The target is ribonuclease VapC, from bacteria: MPSILVDTGPLYAMADQDDDWHARVVGFLKRSQAELIVSIAVLPEAAYLLATHLGLEAEQKLIHSFVNGEMTLEHLTLQDLQRTLELLNRYAAARIGFVDAAVVATAERLRISRILTTDRRDFSLIRPRHCKAFELLP

The starting antibody Fv, numbered sequentially along each chain: VH: QVQLVQSGAEVKKPGASVKVSCKASGYTSTFNSANWMRQAPGQGLEWMGWIKPSLGANTYADKFQGRVTFTLDTSISTAYMELSRLRSDDTAVYYCARARGIGRGIDYWGQGTLVTVSS VL: DVVMTQSPLSLPVTLGQPASISCRSSQSLLFYKRKNFLHWYLQKPGQSPQLLIYLASNRASGVPDRFSGSGSGTDFTLKISRVEAEDVGVYYCMQGGFARPTFGQGTKLEIK

Predicted structure:
Amino acid sequence: MPSILVDTGPLYAMADQDDDWHARVVGFLKRSQAELIVSIAVLPEAAYLLATHLGLEAEQKLIHSFVNGEMTLEHLTLQDLQRTLELLNRYAAARIGFVDAAVVATAERLRISRILTTDRRDFSLIRPRHCKAFELLP
Amino acid sequence: QVQLVQSGAEVKKPGASVKVSCKASGYTSTFNSANWMRQAPGQGLEWMGWIKPSLGANTYADKFQGRVTFTLDTSISTAYMELSRLRSDDTAVYYCARARGIGRGIDYWGQGTLVTVSS
Amino acid sequence: DVVMTQSPLSLPVTLGQPASISCRSSQSLLFYKRKNFLHWYLQKPGQSPQLLIYLASNRASGVPDRFSGSGSGTDFTLKISRVEAEDVGVYYCMQGGFARPTFGQGTKLEIK
Repeated sequence: MPSILVDTGPLYAMADQDDDWHARVVGFLKRSQAELIVSIAVLPEAAYLLATHLGLEAEQKLIHSFVNGEMTLEHLTLQDLQRTLELLNRYAAARIGFVDAAVVATAERLRISRILTTDRRDFSLIRPRHCKAFELLP
Repeated sequence: QVQLVQSGAEVKKPGASVKVSCKASGYTSTFNSANWMRQAPGQGLEWMGWIKPSLGANTYADKFQGRVTFTLDTSISTAYMELSRLRSDDTAVYYCARARGIGRGIDYWGQGTLVTVSS
Repeated sequence: DVVMTQSPLSLPVTLGQPASISCRSSQSLLFYKRKNFLHWYLQKPGQSPQLLIYLASNRASGVPDRFSGSGSGTDFTLKISRVEAEDVGVYYCMQGGFARPTFGQGTKLEIK
């Protein structure tokens, strides 16, 4: 059962029924049995967007999903941060962010090739070192 | 395509209330939220607040807090804005609108409802 | 609240000539994924506002390519490469990066 790294966009889209990505993300997750892994770098970003745009209850529901074991929270190692720095330097012209680079570094360490995201451009540009390219979901 | 159709123009006296409706049609998904803006004659756009019933909360801009109420009936795809204790400076066109997520702005607007408050 | 300041407030333009509208935010709109949460709207006479540009630089569906947006952080620009008669109306910037969206004062574009 291959694991999926989940980006900020789908976490927001799951909670916002008016989001263009809502139906596709929810539909994918209903069909999937894969373990959902979320980097700690993603959590503050997702929590901010949910609290700001959907209110405190949406933020609390996100936190409950980790506490209840529905999603797995993955830490960042110093090795991940070293790799994050390399990725930020390598892709400086593309203006990828810290969170994107941290997700890629985590994917490389965990040997995960599948990313659930609503921002396909950034992850399409990045060439990971553990596989030929990421499979971008939904 | 998505259309938001609002109720017709209204004339009210100071101190009265007005209730503006906003019905969604052409939706491929449920109508789950609404933003409300207004525009006084010759003036710019002013955000009044939003309702997202699935989240159990409304947000009202500070200047309308205590005078405005938003409701949304998903079974008939209709949002409502009620503004009470009307004053002459509440004369404006009132708009309902929907956003398709944080990255798309407020991109579906109703045609507007003129509310005139005069004695 | 985040204050959005537009310049100019009145913009008379000769048909076929370029136009440029400035929008300044009191706080940075550069947020998640290095996106600028700044949107542009056109309100044609007698109509409701319509979205032109989202996230500073992306044209909404059906918007002609003579419209372009640029800028980052606090300073943003909407450009029209060649003004047409149908471009007449009031242009608004709006920030969507904070809990309470706010609009600029509007820029009235007219053909002179």

Every structure and binding outcome here comes from prediction, and none has been measured.

## Variant 1

Heavy Asn32 hydrogen-bonds to target Gln17, heavy Leu55 rests on target Leu54, light Tyr32 lies against target Thr8, Glu45 and Leu49, and light Gly96 grazes target His53. What follows from heavy p.Asn32Phe/p.Leu55Thr with light p.Tyr32Phe/p.Gly96Pro?

The combination is expected to hurt badly, so the starting design remains the incumbent. No reliable complex emerges, and no single mutation can be blamed.

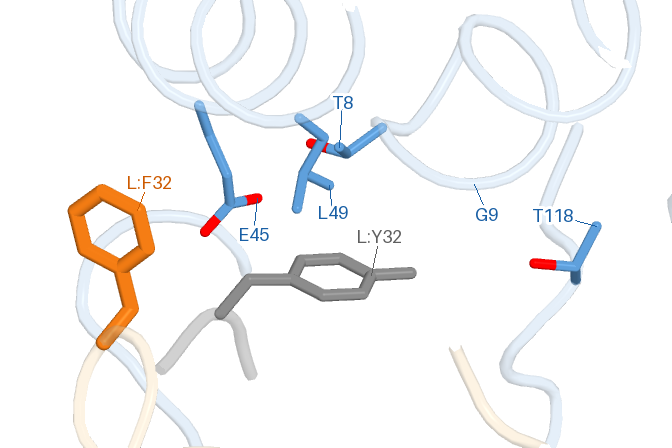
Light p.Tyr32Phe overlaid on the incumbent's pose, with the old side chain gray, the new one orange and target residues, including Thr8, Glu45 and Leu49, blue. The close-ups each come from a single predicted structure, whose polar contacts are dashed; some don't hold up in repeat predictions, and the text doesn't count them.

## Variant 2

What does light p.Tyr32Ser do alone, removing the ring that meets target Thr8, Glu45 and Leu49?

It is expected to hurt greatly and is dropped. The antibody can no longer be placed with confidence, probably because serine is too small to cover the same surface.

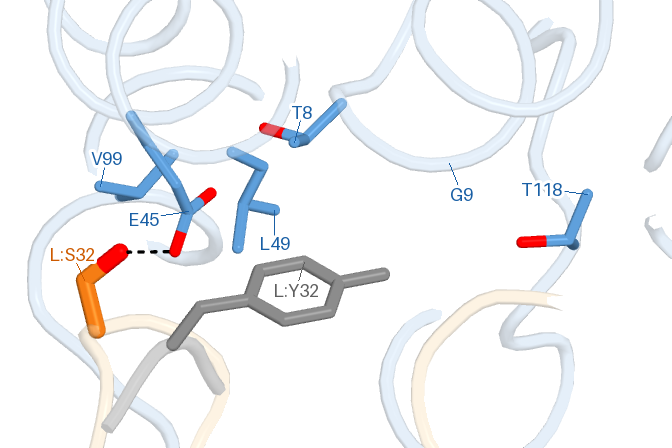
Light p.Tyr32Ser near target Thr8, Glu45 and Leu49.

## Variant 3

Heavy Lys52 contacts target Leu54, and heavy Ile102 sits against target Tyr12, Leu49 and His53. Heavy Ala99 and light Gly96 skim target Asp18 and His53, respectively. How does heavy p.Lys52Arg/p.Ala99Gly/p.Ile102Pro with light p.Gly96Ser fare?

The incumbent stays, as this set is expected to hurt severely. Its binding mode is uncertain, leaving no contacts to explain why.

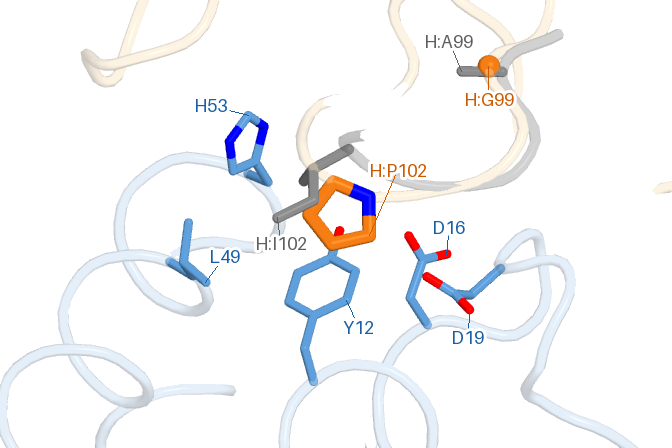
Heavy p.Ala99Gly/p.Ile102Pro near target Tyr12, Leu49 and His53.

## Variant 4

Light Lys33 forms salt bridges with target Asp7 and Asp100. What is the effect of light p.Lys33Asn?

This mutation is expected to hurt a great deal and is not kept. No dependable arrangement is found. Short, neutral asparagine presumably cannot replace a long, positive side chain at this acidic patch.

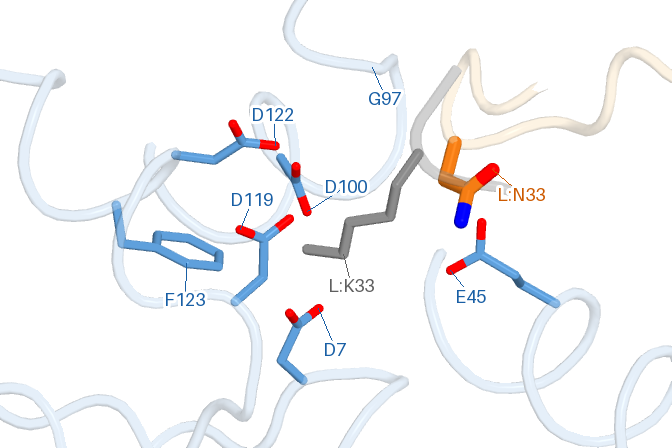
Light p.Lys33Asn near target Asp7, Glu45 and Asp100.

## Variant 5

The backbone of light Gly97 hydrogen-bonds to target Tyr48, while heavy Lys52, heavy Ile102 and light Gly96 meet the target around Leu49, His53 and Leu54. What comes of heavy p.Lys52Arg/p.Ile102Pro with light p.Gly96Ser/p.Gly97Leu?

Together they are expected to hurt badly, and the incumbent holds. No trustworthy complex results. Three mutations are shared with variant 3, but neither variant isolates a cause.

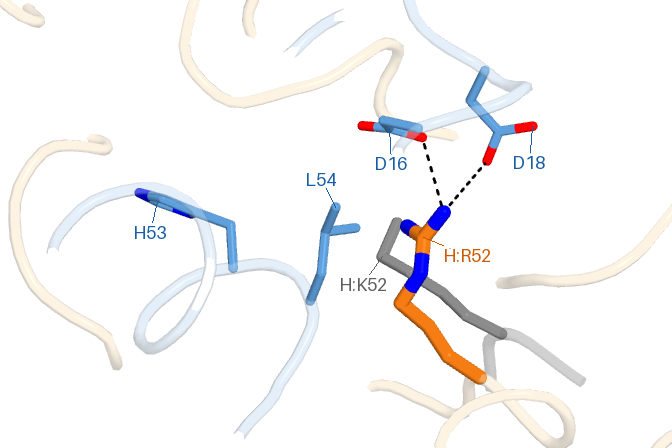
Heavy p.Lys52Arg near target Asp18, His53 and Leu54.

## Variant 6

Heavy Leu55, in CDR-H2, rests on target Leu54. What happens with heavy p.Leu55Tyr?

The mutation is expected to help, and this variant becomes the incumbent. Tyrosine keeps target Leu54, spreads onto Ala15, Glu57 and Ala58, and hydrogen-bonds to the Ala15 backbone. A broad ring with a polar tip seems to suit this helical surface, outweighing hydrogen bonds lost from heavy Ser33 and Arg100.

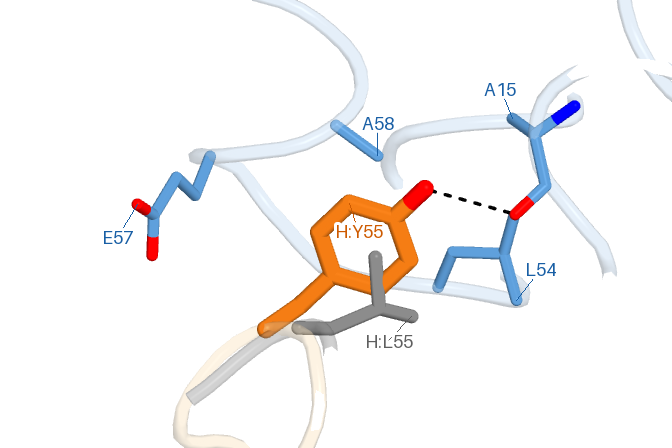
Heavy p.Leu55Tyr with target Ala15, Leu54, Glu57 and Ala58.

## Variant 7

Heavy Arg98, in CDR-H3, makes a salt bridge with target Asp18. How does heavy p.Arg98Tyr compare?

Tyrosine here is expected to hurt severely and is discarded. The complex cannot be modelled confidently. Lost charge may contribute, as may a rigid ring where a flexible arginine fitted.

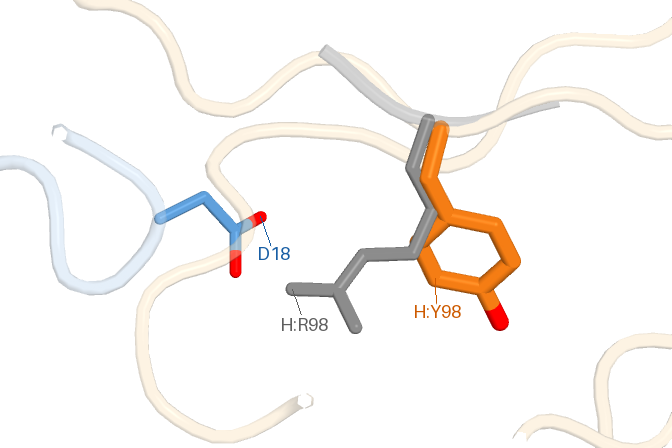
Heavy p.Arg98Tyr overlaid on the incumbent's pose beside target Asp18.

## Variant 8

Light Tyr32 still covers target Thr8, Glu45 and Leu49. What does light p.Tyr32Asn do?

It is expected to hurt greatly, leaving the incumbent in place. As with serine, no convincing placement appears, suggesting that a small polar group cannot stand in for the ring.

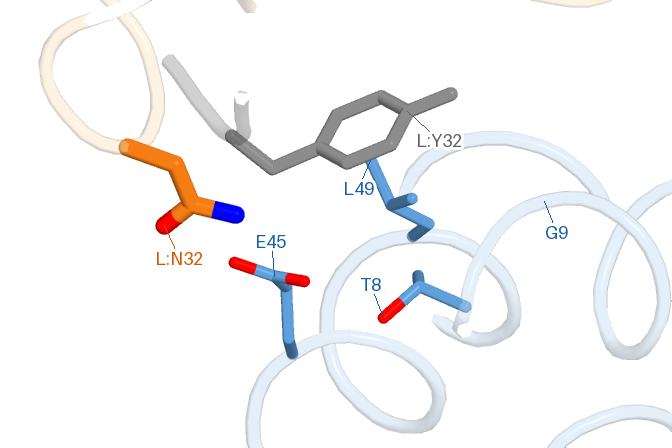
Light p.Tyr32Asn overlaid on the incumbent's pose near target Thr8, Glu45 and Leu49.

## Variant 9

Heavy Ser54 only brushes target Gln17. What follows from heavy p.Ser54Gln?

This change is expected to help and is carried forward. Glutamine lies against target Gln17 and hydrogen-bonds to the backbone of target Ala15, probably thanks to its longer reach. The gain comes even though heavy Arg98 loses its salt bridge to target Asp18.

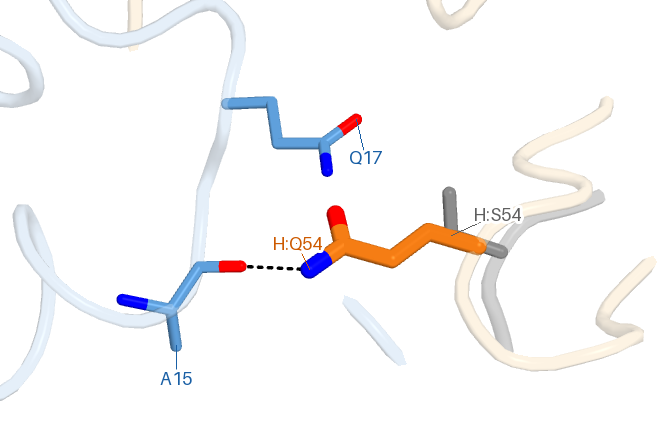
Heavy p.Ser54Gln with target Ala15 and Gln17.

## Variant 10

Heavy Lys52 now leans on target His53 and Leu54. Light Gly96 grazes target His53, light Gly97 bonds to target Tyr48, and light Pro101 has no lasting contact. What of heavy p.Lys52Asn with light p.Gly96Thr/p.Gly97Leu/p.Pro101Phe?

The set is expected to help, and all four join the incumbent. Light Phe101 presses against target His53, which also gains a hydrogen bond with the light Thr96 backbone. Light Leu97 preserves its backbone bond, while heavy Asn52 scarcely reaches the target. Heavy Thr30 and Asn32 add hydrogen bonds to the target's Gln17–Asp18 loop. A closer hold on that loop and His53 may explain the gain, though no mutation earns the credit alone.

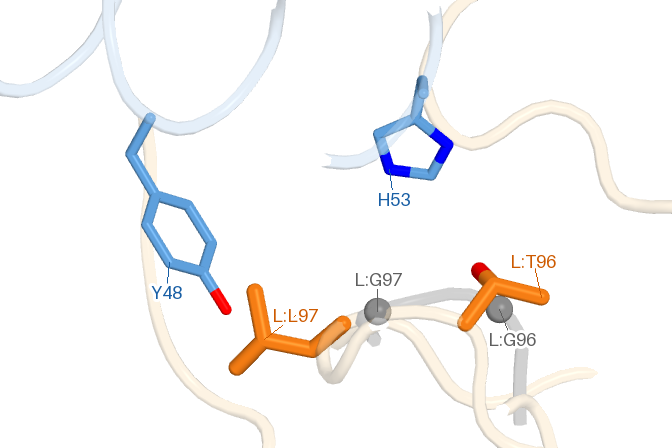
Light p.Gly96Thr/p.Gly97Leu with target Tyr48 and His53.

## Variant 11

Heavy Asn32 hydrogen-bonds to target Asp18, heavy Ile102 contacts target Tyr12 and Leu49, light Thr96 bonds to target His53, and light Arg100 has no steady partner. How does heavy p.Asn32Tyr/p.Ile102Pro with light p.Thr96Ser/p.Arg100Pro fare?

It is expected to make little difference, so the incumbent stays. Heavy Tyr32 engages target Gln17 and Asp18, heavy Pro102 meets target Tyr12 and His53, light Ser96 keeps the backbone bond, and light Pro100 remains unengaged. Bonds gained by heavy Trp50, Gln54 and Arg98 may offset those lost by heavy Thr30. Heavy Pro102 and light Ser96, both present in variants 3 and 5, thus appear tolerable in this setting.

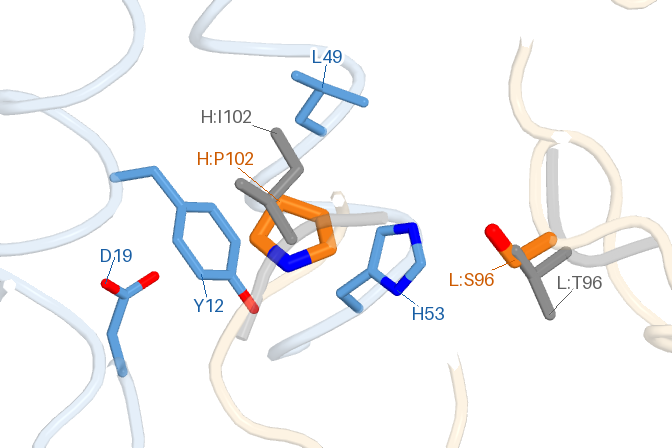
Heavy p.Ile102Pro and light p.Thr96Ser near target Tyr12, Leu49 and His53.

## Variant 12

Heavy Thr30 hydrogen-bonds to target Gln17 and Asp18. Heavy Phe31 and Gly101 skim the same acidic loop, and heavy Gly56 skims target Glu57. What results from heavy p.Thr30Tyr/p.Phe31Asp/p.Gly56Phe/p.Gly101Asn?

These mutations are expected to hurt badly and are set aside. Heavy Tyr30 loses the threonine's bonds, heavy Asp31 sits close to target Asp18, and the other two make only glancing contact. Charge repulsion and lost hydrogen bonds are plausible causes, but cannot be separated.

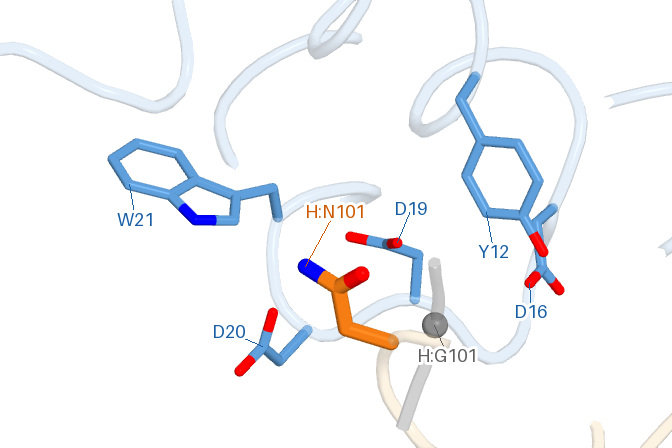
Heavy p.Gly101Asn near target Tyr12, Asp16, Asp19 and Asp20.

## Variant 13

Heavy Trp50 and Tyr55 cover the target between His53 and Lys61, heavy Gln54 now only brushes target Ala15, Gln17 and Glu57, and light Tyr32 retains its original contacts. What about heavy p.Trp50Asn/p.Gln54Thr/p.Tyr55Val with light p.Tyr32Thr?

The incumbent survives, because this variant is expected to hurt greatly. Heavy Asn50 and Thr54 hardly reach the target, and heavy Val55 keeps some packing but loses the bond to target Ala15. Light Thr32 holds only target Glu45, and light Lys33 loses its salt bridges, though light Arg34 gains some. Removing three aromatic rings probably sacrifices too much contact surface.

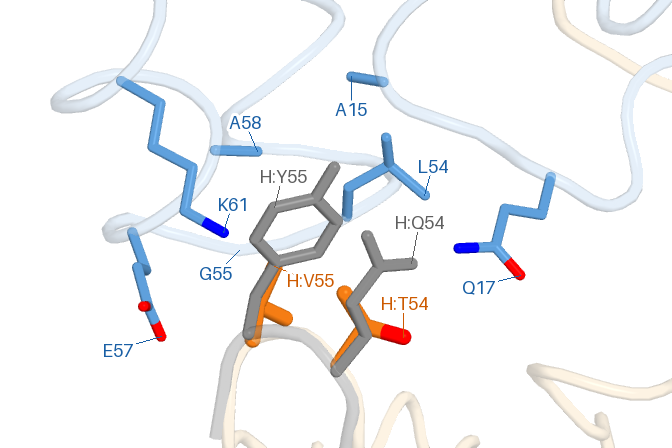
Heavy p.Gln54Thr/p.Tyr55Val near target Ala15, Leu54, Glu57 and Ala58.

## Variant 14

Heavy Thr30 and Arg98 hydrogen-bond to the target's Gln17–Asp18 loop, light Lys35 pairs with target Asp119, and light Phe101 rests on target His53. What is the effect of heavy p.Thr30Ser/p.Arg98Lys with light p.Lys35Gly/p.Phe101Tyr?

Although mostly conservative, the set is expected to hurt severely and is rejected. Heavy Lys98 forms a salt bridge with target Asp18, and light Tyr101 hydrogen-bonds to target His53. However, heavy Ser30 and light Gly35 lose their predecessors' bonds, and neighbouring CDR-L1 contacts loosen. These losses likely outweigh the gains.

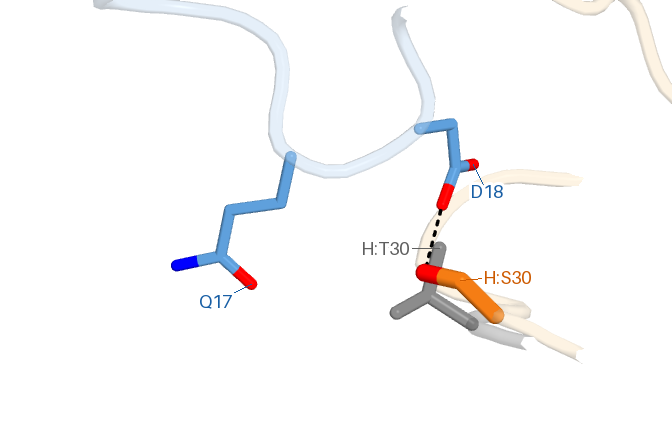
Heavy p.Thr30Ser with target Gln17 and Asp18.

## Variant 15

Heavy Pro53 has no stable contact, while heavy Gly56, heavy Arg104 and light Ala99 graze target Glu57, Asp20 and Thr52, respectively. What comes of heavy p.Pro53Asp/p.Gly56Asn/p.Arg104Val with light p.Ala99Leu?

The combination is expected to help and becomes the incumbent. Light Leu99 settles against target Thr52, whereas the new heavy residues touch little or nothing. Heavy Asn32, Trp50 and Gln54 gain hydrogen bonds, though heavy Tyr55 and light Tyr32 shed some packing. The benefit may reflect the added nonpolar contact, a resettling of the interface, or both.

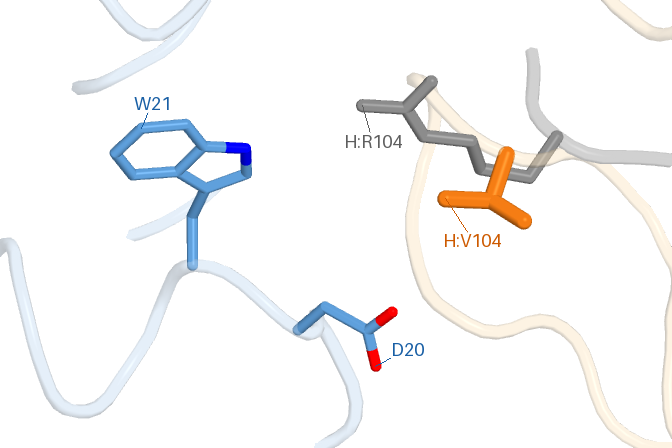
Heavy p.Arg104Val near target Asp20 and Trp21.

## Variant 16

Light Arg34 now forms salt bridges with target Asp7, Glu45, Asp100 and Asp122, and lies against target Val99. What does light p.Arg34Ile do?

Isoleucine is expected to hurt a great deal, so arginine stays. The new side chain lies instead on target Arg95, Ile96 and Gly97, and heavy Thr30 loses its hydrogen bonds. Light Lys33 picks up target Asp7, but apparently cannot make up for the positive charge removed from this acidic cluster.

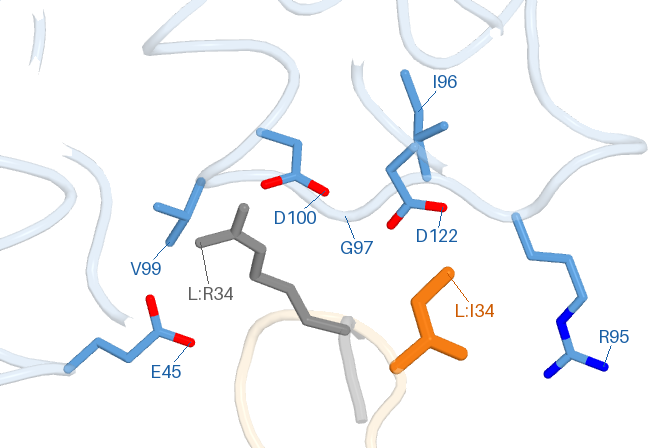
Light p.Arg34Ile near target Glu45, Arg95, Ile96, Gly97 and Asp100.

## Variant 17

Light Arg34 occupies that acidic cluster, and light Phe101 contacts target Thr52 and His53. Heavy Ala57 skims target Leu54 and Gly55, and light Phe98 skims target Tyr48. How does heavy p.Ala57Arg with light p.Arg34Leu/p.Phe98Trp/p.Phe101Met fare?

It is expected to hurt badly and is not adopted. No reliable complex is available to inspect. Losing light Arg34 is a likely contributor given variant 16, though the other mutations may matter too.

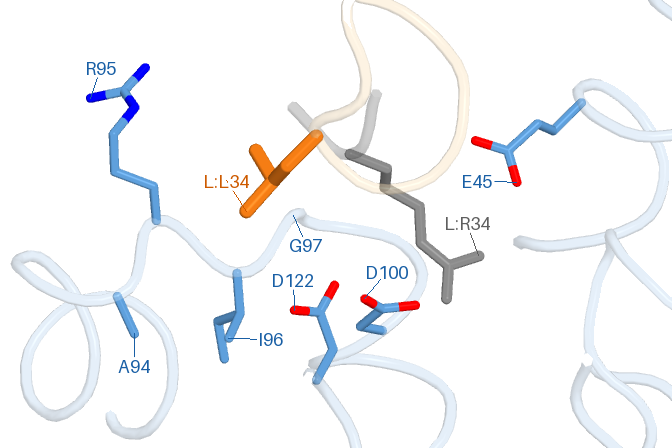
Light p.Arg34Leu near target Glu45, Asp100 and Asp122.

## The resulting design

Variant 15 is the best overall and is predicted to bind far better than the start. It carries heavy p.Lys52Asn/p.Pro53Asp/p.Ser54Gln/p.Leu55Tyr/p.Gly56Asn/p.Arg104Val and light p.Gly96Thr/p.Gly97Leu/p.Ala99Leu/p.Pro101Phe.

Its sequence is: VH: QVQLVQSGAEVKKPGASVKVSCKASGYTSTFNSANWMRQAPGQGLEWMGWINDQYNANTYADKFQGRVTFTLDTSISTAYMELSRLRSDDTAVYYCARARGIGVGIDYWGQGTLVTVSS VL: DVVMTQSPLSLPVTLGQPASISCRSSQSLLFYKRKNFLHWYLQKPGQSPQLLIYLASNRASGVPDRFSGSGSGTDFTLKISRVEAEDVGVYYCMQTLFLRFTFGQGTKLEIK

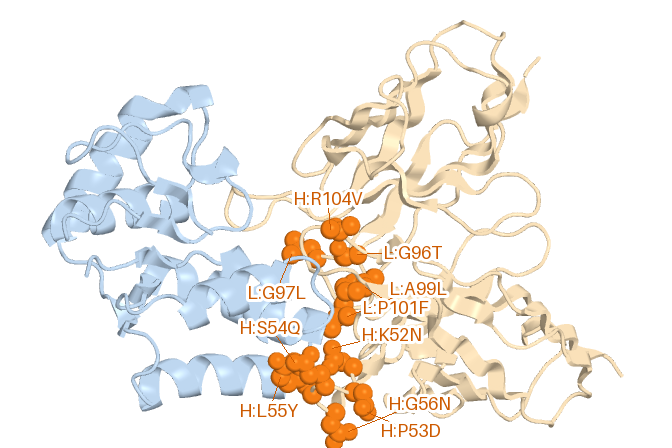
The final complex, with the target pale blue, the antibody pale orange and side chains that differ from the start as orange spheres.

## What VapC wants from a binder

The predictions favor long, positive side chains in CDR-L1, facing target Asp7, Glu45, Asp100, Asp119 and Asp122. Single mutations support light Lys33 and Arg34, while the evidence for light Lys35 comes from a combination. Beside them, light position 32 does best with tyrosine.

In CDR-H2, heavy Gln54 and Tyr55 are each expected to help, probably by reaching the backbone of target Ala15 while adding contact surface. Around target Thr52 and His53, the models favor aromatic or nonpolar side chains such as heavy Trp50 and light Leu99 and Phe101, although none is tested alone. The target's Gln17–Asp20 loop is held by hydrogen bonds from heavy Thr30, Asn32 and Ser33 and by the charges of heavy Arg98 and Arg100.

The predictions argue against neutralizing light Lys33 or Arg34, shrinking light Tyr32, or putting tyrosine at heavy position 98. Less certainly, they disfavor stripping the rings from CDR-H2 or placing an acidic side chain next to target Asp18.